# Designing a minibinder against a Blautia obeum BIG2 domain-containing protein

The target was a BIG2 domain-containing protein from Blautia obeum, possibly a single domain of it.

Target sequence: MEKRFDVNMKKIPLKVKQSVTLKTPLKWVSINNCKSGNKKIATVTKNGKVKGIRAGKTYITVTLSNGCTGKIPVTVQKGNVRASRLTLNAKKINLKRKRSFTLKPSLFPITAREKITYKSSNTKIATVNKNGRIVAKKAGTVTIRVTAGKAKARCKVTVKK

Starting binder sequence: DPRRAERILYGILASVLSDPRARPTKAELVDEMRRYVDWYADPEGDEALARRLRRAVRRYARR

Here is the predicted structure of the unmutated complex.
Amino acid sequence: MEKRFDVNMKKIPLKVKQSVTLKTPLKWVSINNCKSGNKKIATVTKNGKVKGIRAGKTYITVTLSNGCTGKIPVTVQKGNVRASRLTLNAKKINLKRKRSFTLKPSLFPITAREKITYKSSNTKIATVNKNGRIVAKKAGTVTIRVTAGKAKARCKVTVKK
Amino acid sequence: DPRRAERILYGILASVLSDPRARPTKAELVDEMRRYVDWYADPEGDEALARRLRRAVRRYARR
Repeated sequence: MEKRFDVNMKKIPLKVKQSVTLKTPLKWVSINNCKSGNKKIATVTKNGKVKGIRAGKTYITVTLSNGCTGKIPVTVQKGNVRASRLTLNAKKINLKRKRSFTLKPSLFPITAREKITYKSSNTKIATVNKNGRIVAKKAGTVTIRVTAGKAKARCKVTVKK
Repeated sequence: DPRRAERILYGILASVLSDPRARPTKAELVDEMRRYVDWYADPEGDEALARRLRRAVRRYARR
């Protein structure tokens, strides 16, 4: 049975001066050590905080407490990392009239930075503000569309009397 | 590959049990596996693998 090399990123796209912290998905497995392949491109602390220094490519070598060692490719770029995927804390909700629910988007890769916009397909049924708060207005069904660059997601809202 | 989900699950078990002082109960292991699947699936975006992993965890939990 082979032990796994698992961290929260399989590749690390970063903007110059951006940081991200590597984490393990298992509470019994921790990061023991990290080493940058080229500190002029990206630096890393022993606990997995990676910082982009200069545009280019390198690796972070990570040793986990389970004895696994792996190399994670790093690409540091001048512009913002674009989102390839967007998820929401709900794909489908039911609300009574006058009640609210706040959508919480997650962008991937986690280093992605995008302006997030929200749009209701029918504001007479339910509205959504710039922070993702949905307010139910009138019985019916409406779709809230969420956009972050090219990444999109939707939440179906059913409003009950 | 239909056996990929099971290999990942067994790899999680091997990783957790690599510390001889770690003595998780089966319930703790199942909880950790569920957290892993949710966490892992989000970075990967592979919903089919996530579904197969969730099934494998349910099977493990029933033993």

All structures and effects on binding described here were computed rather than measured, and they may be mistaken.

## Tyrosine in place of Trp39

The variant with tyrosine at binder position 39 ranked worse than the starting design and was set aside. The tryptophan, in helix 2, had rested against the target's Val7, Asn8 and Pro25. The variant could not be placed reliably on the target, so its contacts are unknown, but a smaller ring may have covered this patch less well.

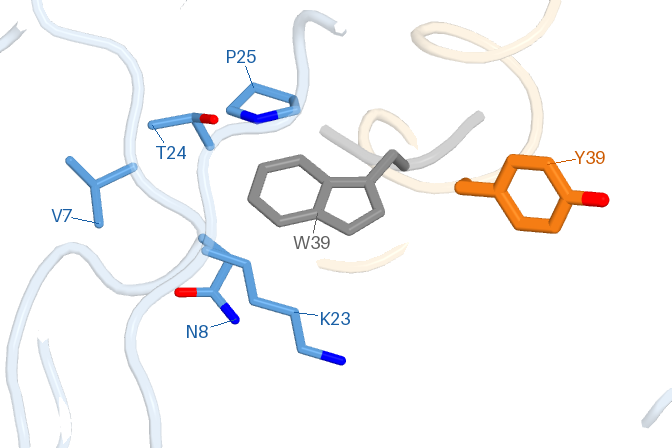
Tyrosine (orange) in place of binder Trp39 (gray), with target residues including Val7, Asn8 and Pro25 in blue. Each close-up shows one of several predicted models, with close polar atoms joined by dashes; the text follows the consensus of the predictions, so the two can differ.

## Asparagine in place of Ala22

Predicted affinity rose sharply with this change in the binder's loop, and the variant became the running best. Like the alanine, asparagine lay against the target's Trp28. Nearby, binder Glu28 gained contact with that tryptophan, Glu32 hydrogen-bonded to its backbone, and Arg35 reached the target's Lys27. Later models of this asparagine also showed a hydrogen bond to the Trp28 backbone, suggesting that its amide supplied something a methyl group could not.

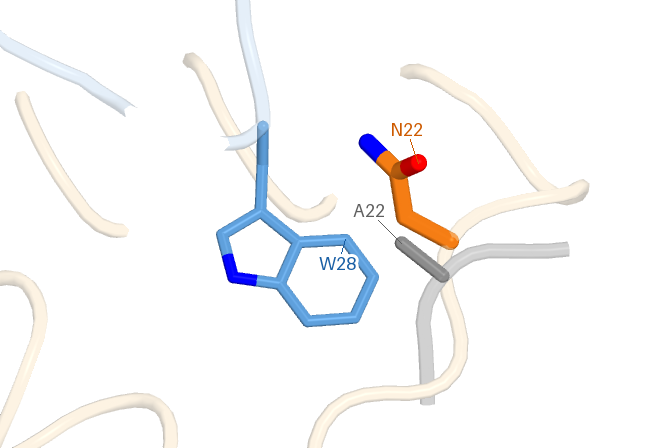
Asparagine in place of binder Ala22, beside the target's Trp28.

## Alanine in place of Ile12, isoleucine in place of Val16, alanine in place of Ser18

These helix 1 changes were together predicted to strengthen binding, and all were carried forward. Ala12 still touched the target's Leu26, while the longer Ile16 reached Leu26 as well as Trp28, which valine had already contacted. Position 18 shifted from the target's Lys3 to Asn66. A few contacts elsewhere faded, including the binder's Arg35 against target Lys27. Better hydrophobic packing at position 16 is a plausible explanation, though no change was tested alone.

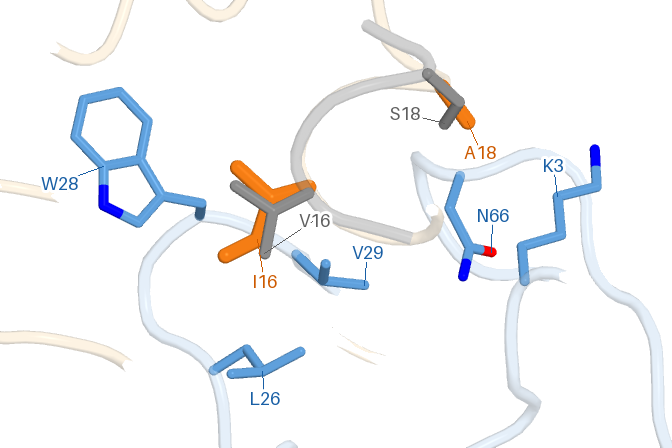
Isoleucine in place of binder Val16 and alanine in place of Ser18, with target Lys3, Leu26, Trp28 and Asn66.

## Histidine in place of Asn22, glutamine in place of Met33, lysine in place of Arg35, phenylalanine in place of Glu44

This variant came out far behind the running best in the prediction, with no dependable binding position. Binder Asn22 had touched the target's Trp28 and hydrogen-bonded to its backbone, a geometry that a histidine ring might not reproduce. Binder Met33 and Glu44 had only grazed the target, and lysine preserved the positive charge that Arg35 had held near target Lys27. Losing the asparagine is therefore a reasonable but unproven cause.

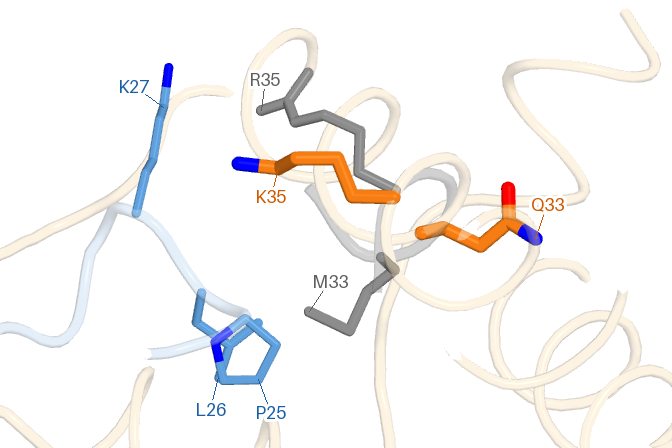
Lysine in place of binder Arg35 and glutamine in place of Met33, overlaid on the earlier pose near target Pro25, Leu26 and Lys27.

## Methionine in place of Arg7, leucine in place of Ile8, methionine in place of Asp19, aspartate in place of Arg23

Predicted affinity fell steeply, and the changes were dropped. Binder Arg7 had leaned on the target's Met1, while Ile8, Asp19 and Arg23 had merely brushed target Arg4, Ser65 and Trp28, respectively. The variant's placement was uncertain, and such light contacts do not explain so large a loss.

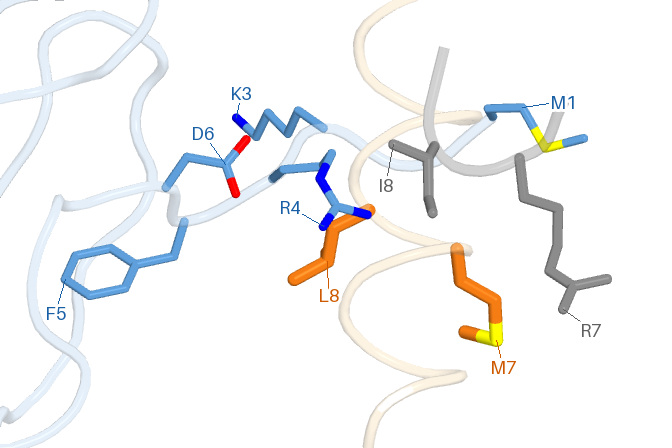
Leucine in place of binder Ile8 and methionine in place of Arg7, overlaid on the earlier pose near target Met1, Lys3 and Arg4.

## Alanine in place of Ile8, phenylalanine in place of Tyr10, valine in place of Ala14, leucine in place of Ile16

Although chemically mild, this helix 1 set ranked far worse than the running best and gave no trustworthy complex. Binder Ile8 had skimmed the target's Arg4, Tyr10 had met Met1, Ala14 had met Lys3, and Ile16 had spanned Leu26 and Trp28. Valine favors helices less than alanine, and leucine branches differently from isoleucine, so shape may have mattered even with hydrophobicity preserved.

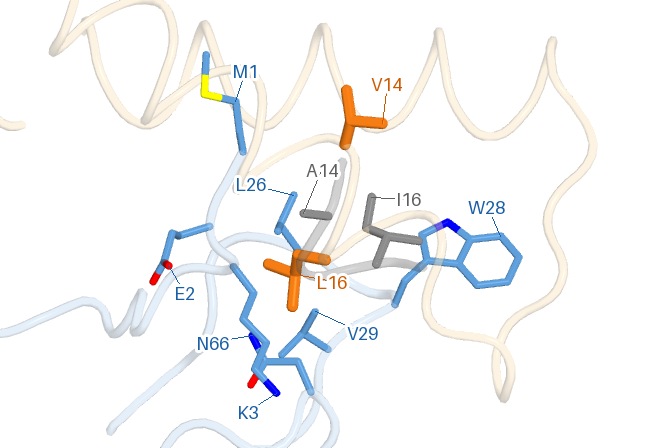
Leucine in place of binder Ile16 and valine in place of Ala14, overlaid on the earlier pose near target Lys3, Leu26 and Trp28.

## Glutamate in place of Asp42

Lengthening this acidic side chain in helix 2 left predicted affinity essentially unchanged, so the running best stood. The aspartate had hardly reached the target's strand residues Arg85 and Phe108. Glutamate settled against Phe108, and its backbone hydrogen-bonded to Arg85, but binder Glu32 lost its packing against target Lys27. The new contacts brought no clear net gain.

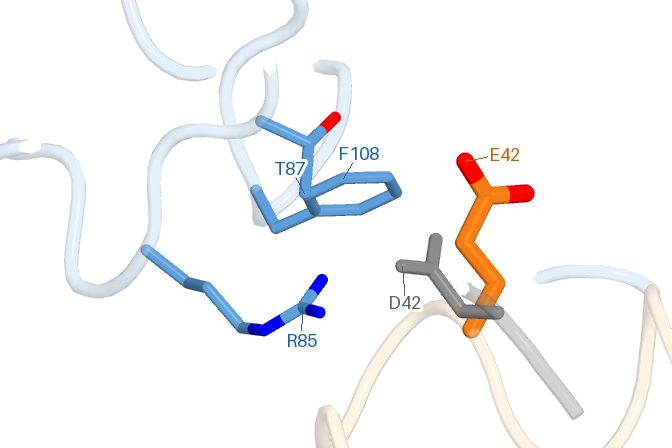
Glutamate in place of binder Asp42, with target Arg85, Thr87 and Phe108.

## Glutamate in place of Asp42, valine in place of Pro43, arginine in place of Ala48, tryptophan in place of Tyr60

This combination came out ahead in the prediction and became the running best. Glu42 made the same contacts as in the previous variant and added a hydrogen bond to the target's Thr87. Val43 hydrogen-bonded through its backbone to target Arg85, whereas proline had made no lasting contact. Elsewhere, binder Glu44 formed a salt bridge with target Lys10, and Ile8 packed against target Arg4.

Positions 48 and 60, in helix 3, had no stable target contact before or after. Since Glu42 alone had been neutral, the gain apparently needed at least one of the other changes. Removing proline's backbone constraint may have let the end of helix 2 sit better.

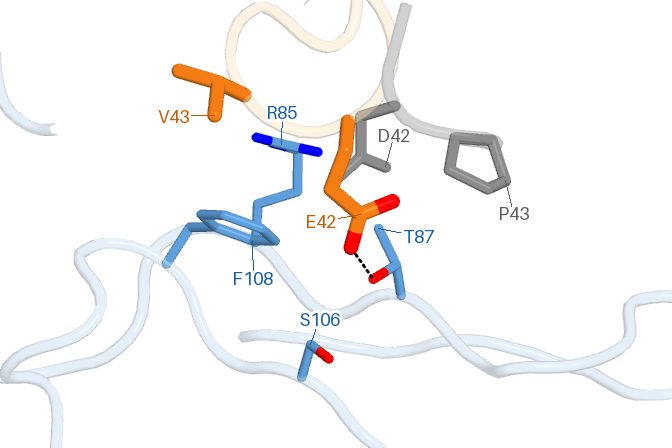
Glutamate in place of binder Asp42 and valine in place of Pro43, with target Arg85, Thr87 and Phe108.

## Aspartate in place of Tyr10, tyrosine in place of Ser15, alanine in place of Val43

These changes were predicted to weaken binding greatly and were not kept. Binder Ser15 had hydrogen-bonded to the target's Asn66 and the backbone of Arg4. Tyrosine kept the backbone bond and spread across target Arg4, Leu26, Val29 and Asn66, but lost the bond to Asn66. Binder Ala14 and Ala18 also lost packing, as though the ring had pushed helix 1 outward. Position 10 remained marginal, and Ala43 retained the backbone bond to target Arg85.

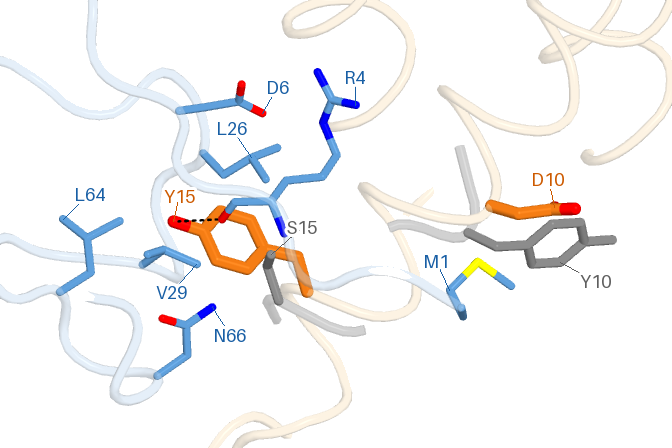
Tyrosine in place of binder Ser15 and aspartate in place of Tyr10, with target Met1, Arg4, Leu26 and Asn66.

## Threonine in place of Ser15, proline in place of Asp19, valine in place of Pro24, aspartate in place of Glu32

The variant ranked far below the running best, and its position on the target was unresolved. Threonine added a branch where binder Ser15 had fitted between target Arg4 and Asn66. Moving a proline may have reshaped the loop, where binder Pro24 had touched target Trp28. Aspartate shortened binder Glu32, which had lain along target Leu26, Lys27 and Trp28 and bonded to the Lys27 backbone. Any of these could have contributed.

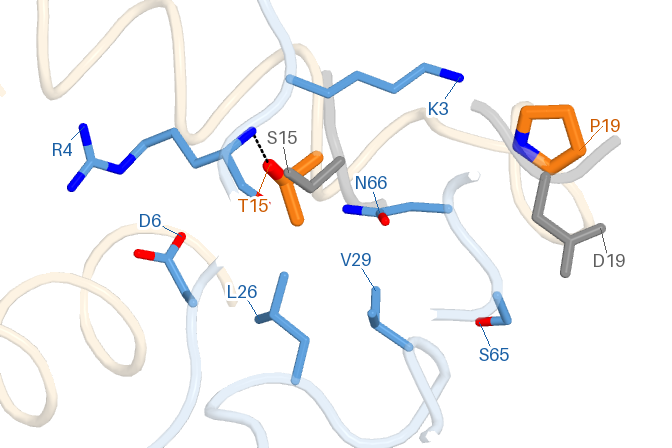
Threonine in place of binder Ser15 and proline in place of Asp19, with target Arg4, Ser65 and Asn66.

## Glutamine in place of Ala14, phenylalanine in place of Trp39, glutamate in place of Tyr40

Predicted affinity fell, leaving the running best in place. Gln14 added the target's Glu2 to its Lys3 contact, and Phe39 added Asn8 to its Pro25 contact. Glu40 formed a salt bridge with target Arg4, which tyrosine had only brushed, but also approached the negative Asp6. Binder Ser15 and Ala18 stopped packing against target Asn66. Repulsion and a looser helix 1 may have outweighed the additions.

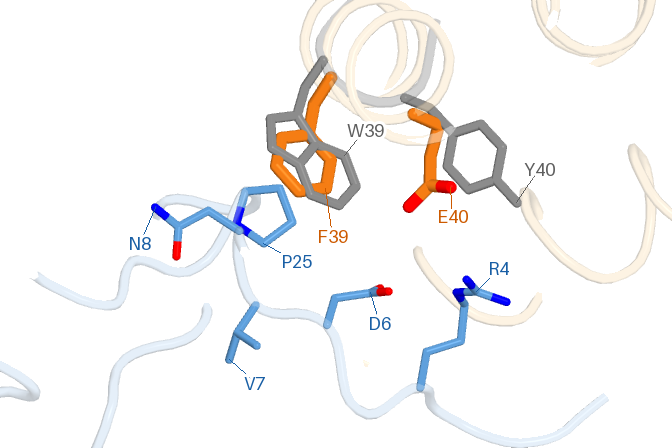
Phenylalanine in place of binder Trp39 and glutamate in place of Tyr40, with target Arg4, Asp6, Asn8 and Pro25.

## Glycine in place of Ala18, alanine in place of Glu32, alanine in place of Glu44

Trimming these side chains produced a large fall in predicted affinity, and the variant was discarded. Position 18 lost the target's Lys3 and Asn66, position 32 lost the stretch from Leu26 to Trp28, and position 44 lost its salt bridge with Lys10. Hydrogen bonds from binder Asn22 and Glu42 disappeared too, as did the salt bridge between binder Glu47 and target Lys91. The whole interface seems to have loosened.

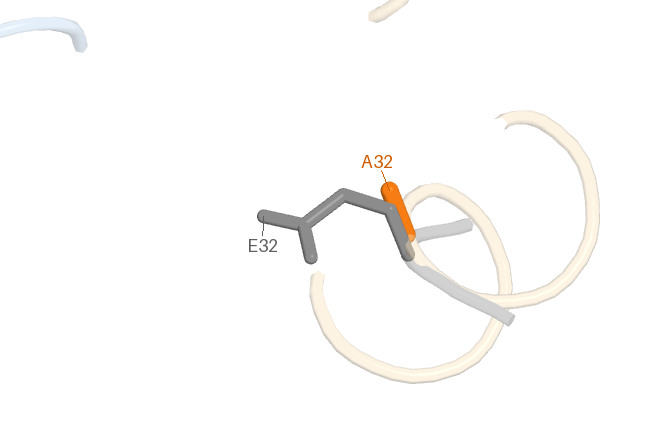
Alanine in place of binder Glu32, with the old binder overlaid on the new pose and no target residue near enough to draw.

## Alanine in place of Gly11, glutamate in place of Ala14, glycine in place of Ser15, tyrosine in place of Glu44

This variant ranked worse than the running best. Ala11 gained packing against the target's Arg4, but Glu14 lost contact with Lys3, and Gly15 lacked serine's hydrogen bonds. Tyr44 bonded to target Asp6 and lay against Lys10, giving up the salt bridge. Binder Trp39 and Tyr40 picked up contacts, which apparently did not make up for the lost polar anchors.

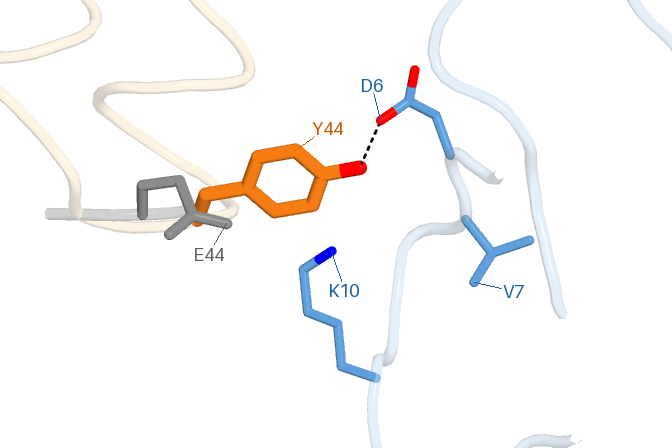
Tyrosine in place of binder Glu44, with target Asp6, Val7 and Lys10.

## Lysine in place of Arg35, leucine in place of Tyr36, aspartate in place of Val43

These helix 2 changes came out behind in the prediction and were not retained. Leu36 still touched the target's Pro25 and Leu26 but, having no hydroxyl, lost tyrosine's hydrogen bonds to Arg4 and Asp6. Asp43 paired with target Lys10, while positions 42 and 43 let go of target Arg85 and Thr87. Lys35 no longer sat close to target Lys27. The lost hydrogen bonds probably cost more than the improved charge arrangement returned.

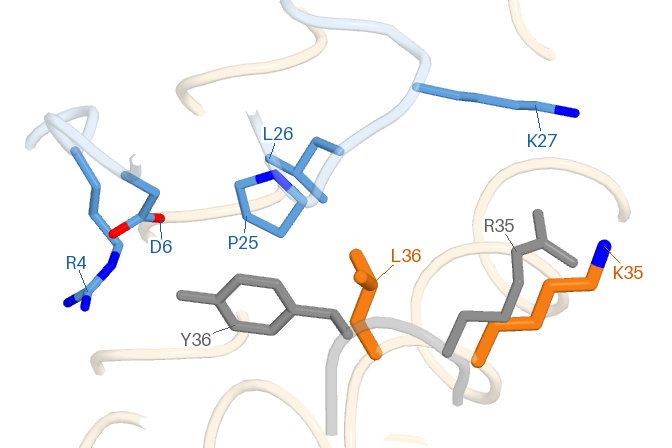
Leucine in place of binder Tyr36 and lysine in place of Arg35, with target Arg4, Asp6, Pro25, Leu26 and Lys27.

## Glutamate in place of Ala12, glutamine in place of Met33, alanine in place of Glu44, tyrosine in place of Glu47

Binding was predicted to be much weaker than for the running best, and no reliable arrangement emerged. Binder Ala12 and Met33 had both bordered the target's hydrophobic Leu26, a likely poor neighbor for charged or polar replacements. The other changes removed the acids that had paired with target Lys10 and Lys91. These effects could not be separated.

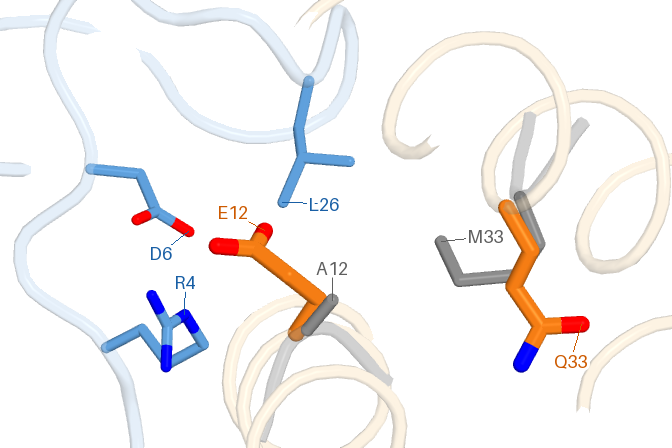
Glutamate in place of binder Ala12 and glutamine in place of Met33, overlaid on the earlier pose near target Arg4, Asp6 and Leu26.

## Tyrosine in place of Ile8

This single change in helix 1 lowered predicted affinity and was dropped. Tyrosine lay against the target's Arg4, as isoleucine had. Binder Ala12 gained packing with target Leu26, while Tyr36 lost packing with target Asp6. The ring may have disturbed the fit around Arg4, but these small shifts give no firm explanation.

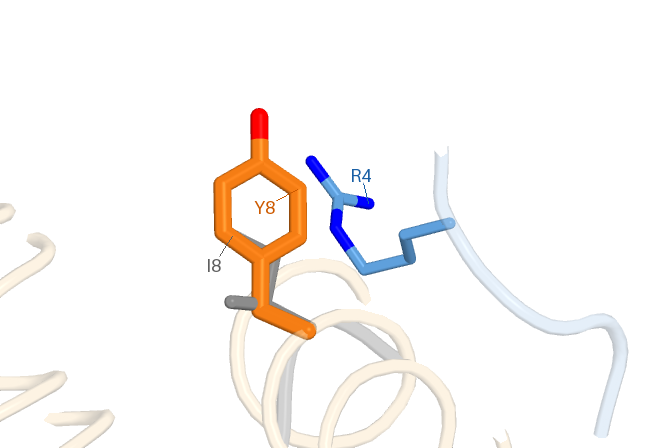
Tyrosine in place of binder Ile8, beside the target's Arg4.

## Aspartate in place of Glu28, proline in place of Glu32, isoleucine in place of Tyr36

The variant ranked far worse than the running best and could not be positioned with confidence. Binder Glu28 had touched the target's Trp28, Glu32 had followed Leu26 through Trp28, and Tyr36 had bonded to Arg4 and Asp6. The replacements shortened the first and removed the hydrogen-bonding groups of the others, and proline probably also distorted helix 2.

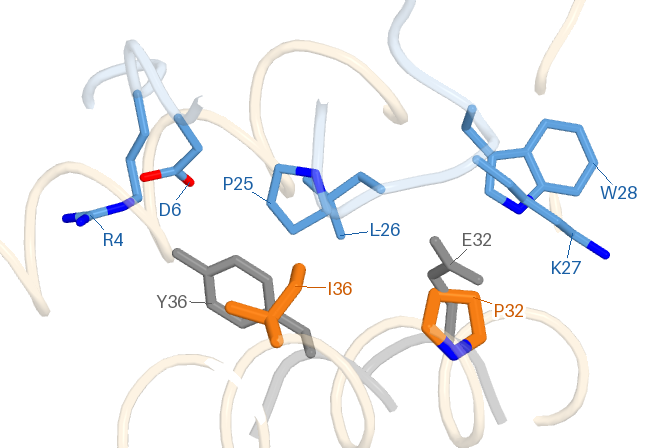
Isoleucine in place of binder Tyr36 and proline in place of Glu32, overlaid on the earlier pose near target Arg4, Asp6, Lys27 and Trp28.

## The best design and what the predictions favor

The best design carried Ala12, Ile16, Ala18, Asn22, Glu42, Val43, Arg48 and Trp60. It ranked far better than the start, and its interface was predicted with confidence.

Final binder sequence: DPRRAERILYGALASILADPRNRPTKAELVDEMRRYVDWYAEVEGDERLARRLRRAVRRWARR

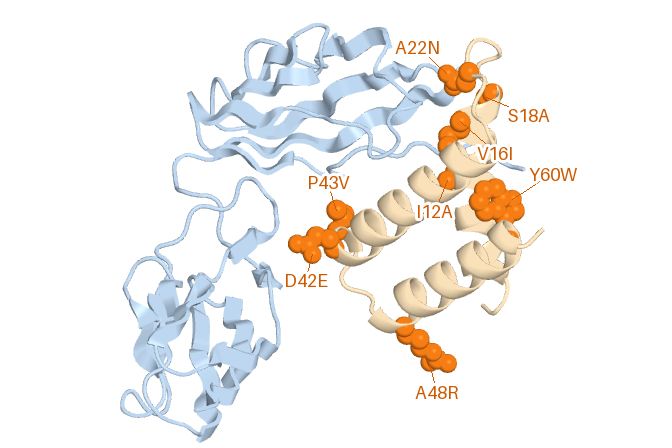
The final complex, with the target pale blue, the binder pale orange and side chains that differ from the start as orange spheres.

Around the target's Leu26, Lys27 and Trp28, the predictions favored hydrophobic packing combined with hydrogen bonds to the backbone. The binder supplied these through Ile16, Pro24, Glu28, Glu32 and especially Asn22, the only change shown to bring a large predicted gain by itself.

Near the target's Lys3, Arg4 and Asn66, they favored small side chains on helix 1: alanine at 14 and 18, and serine's hydroxyl at 15. Binder Tyr36 offered both a ring for target Pro25 and Leu26 and a hydroxyl for Arg4 and Asp6. Single changes also supported keeping binder Trp39 and Ile8 rather than tyrosine at either position.

Farther along, the preferred design set Glu42 and Val43 against target Arg85, with Glu42 also reaching Thr87 and Phe108, and paired Glu44 and Glu47 with target Lys10 and Lys91. Most of this evidence came from grouped changes, so individual preferences remain tentative. With that caution, the predictions argued against bulk at binder position 15, a shorter side chain or proline at 32, an acid next to target Asp6, and giving up established hydrogen bonds or salt bridges for extra surface contact.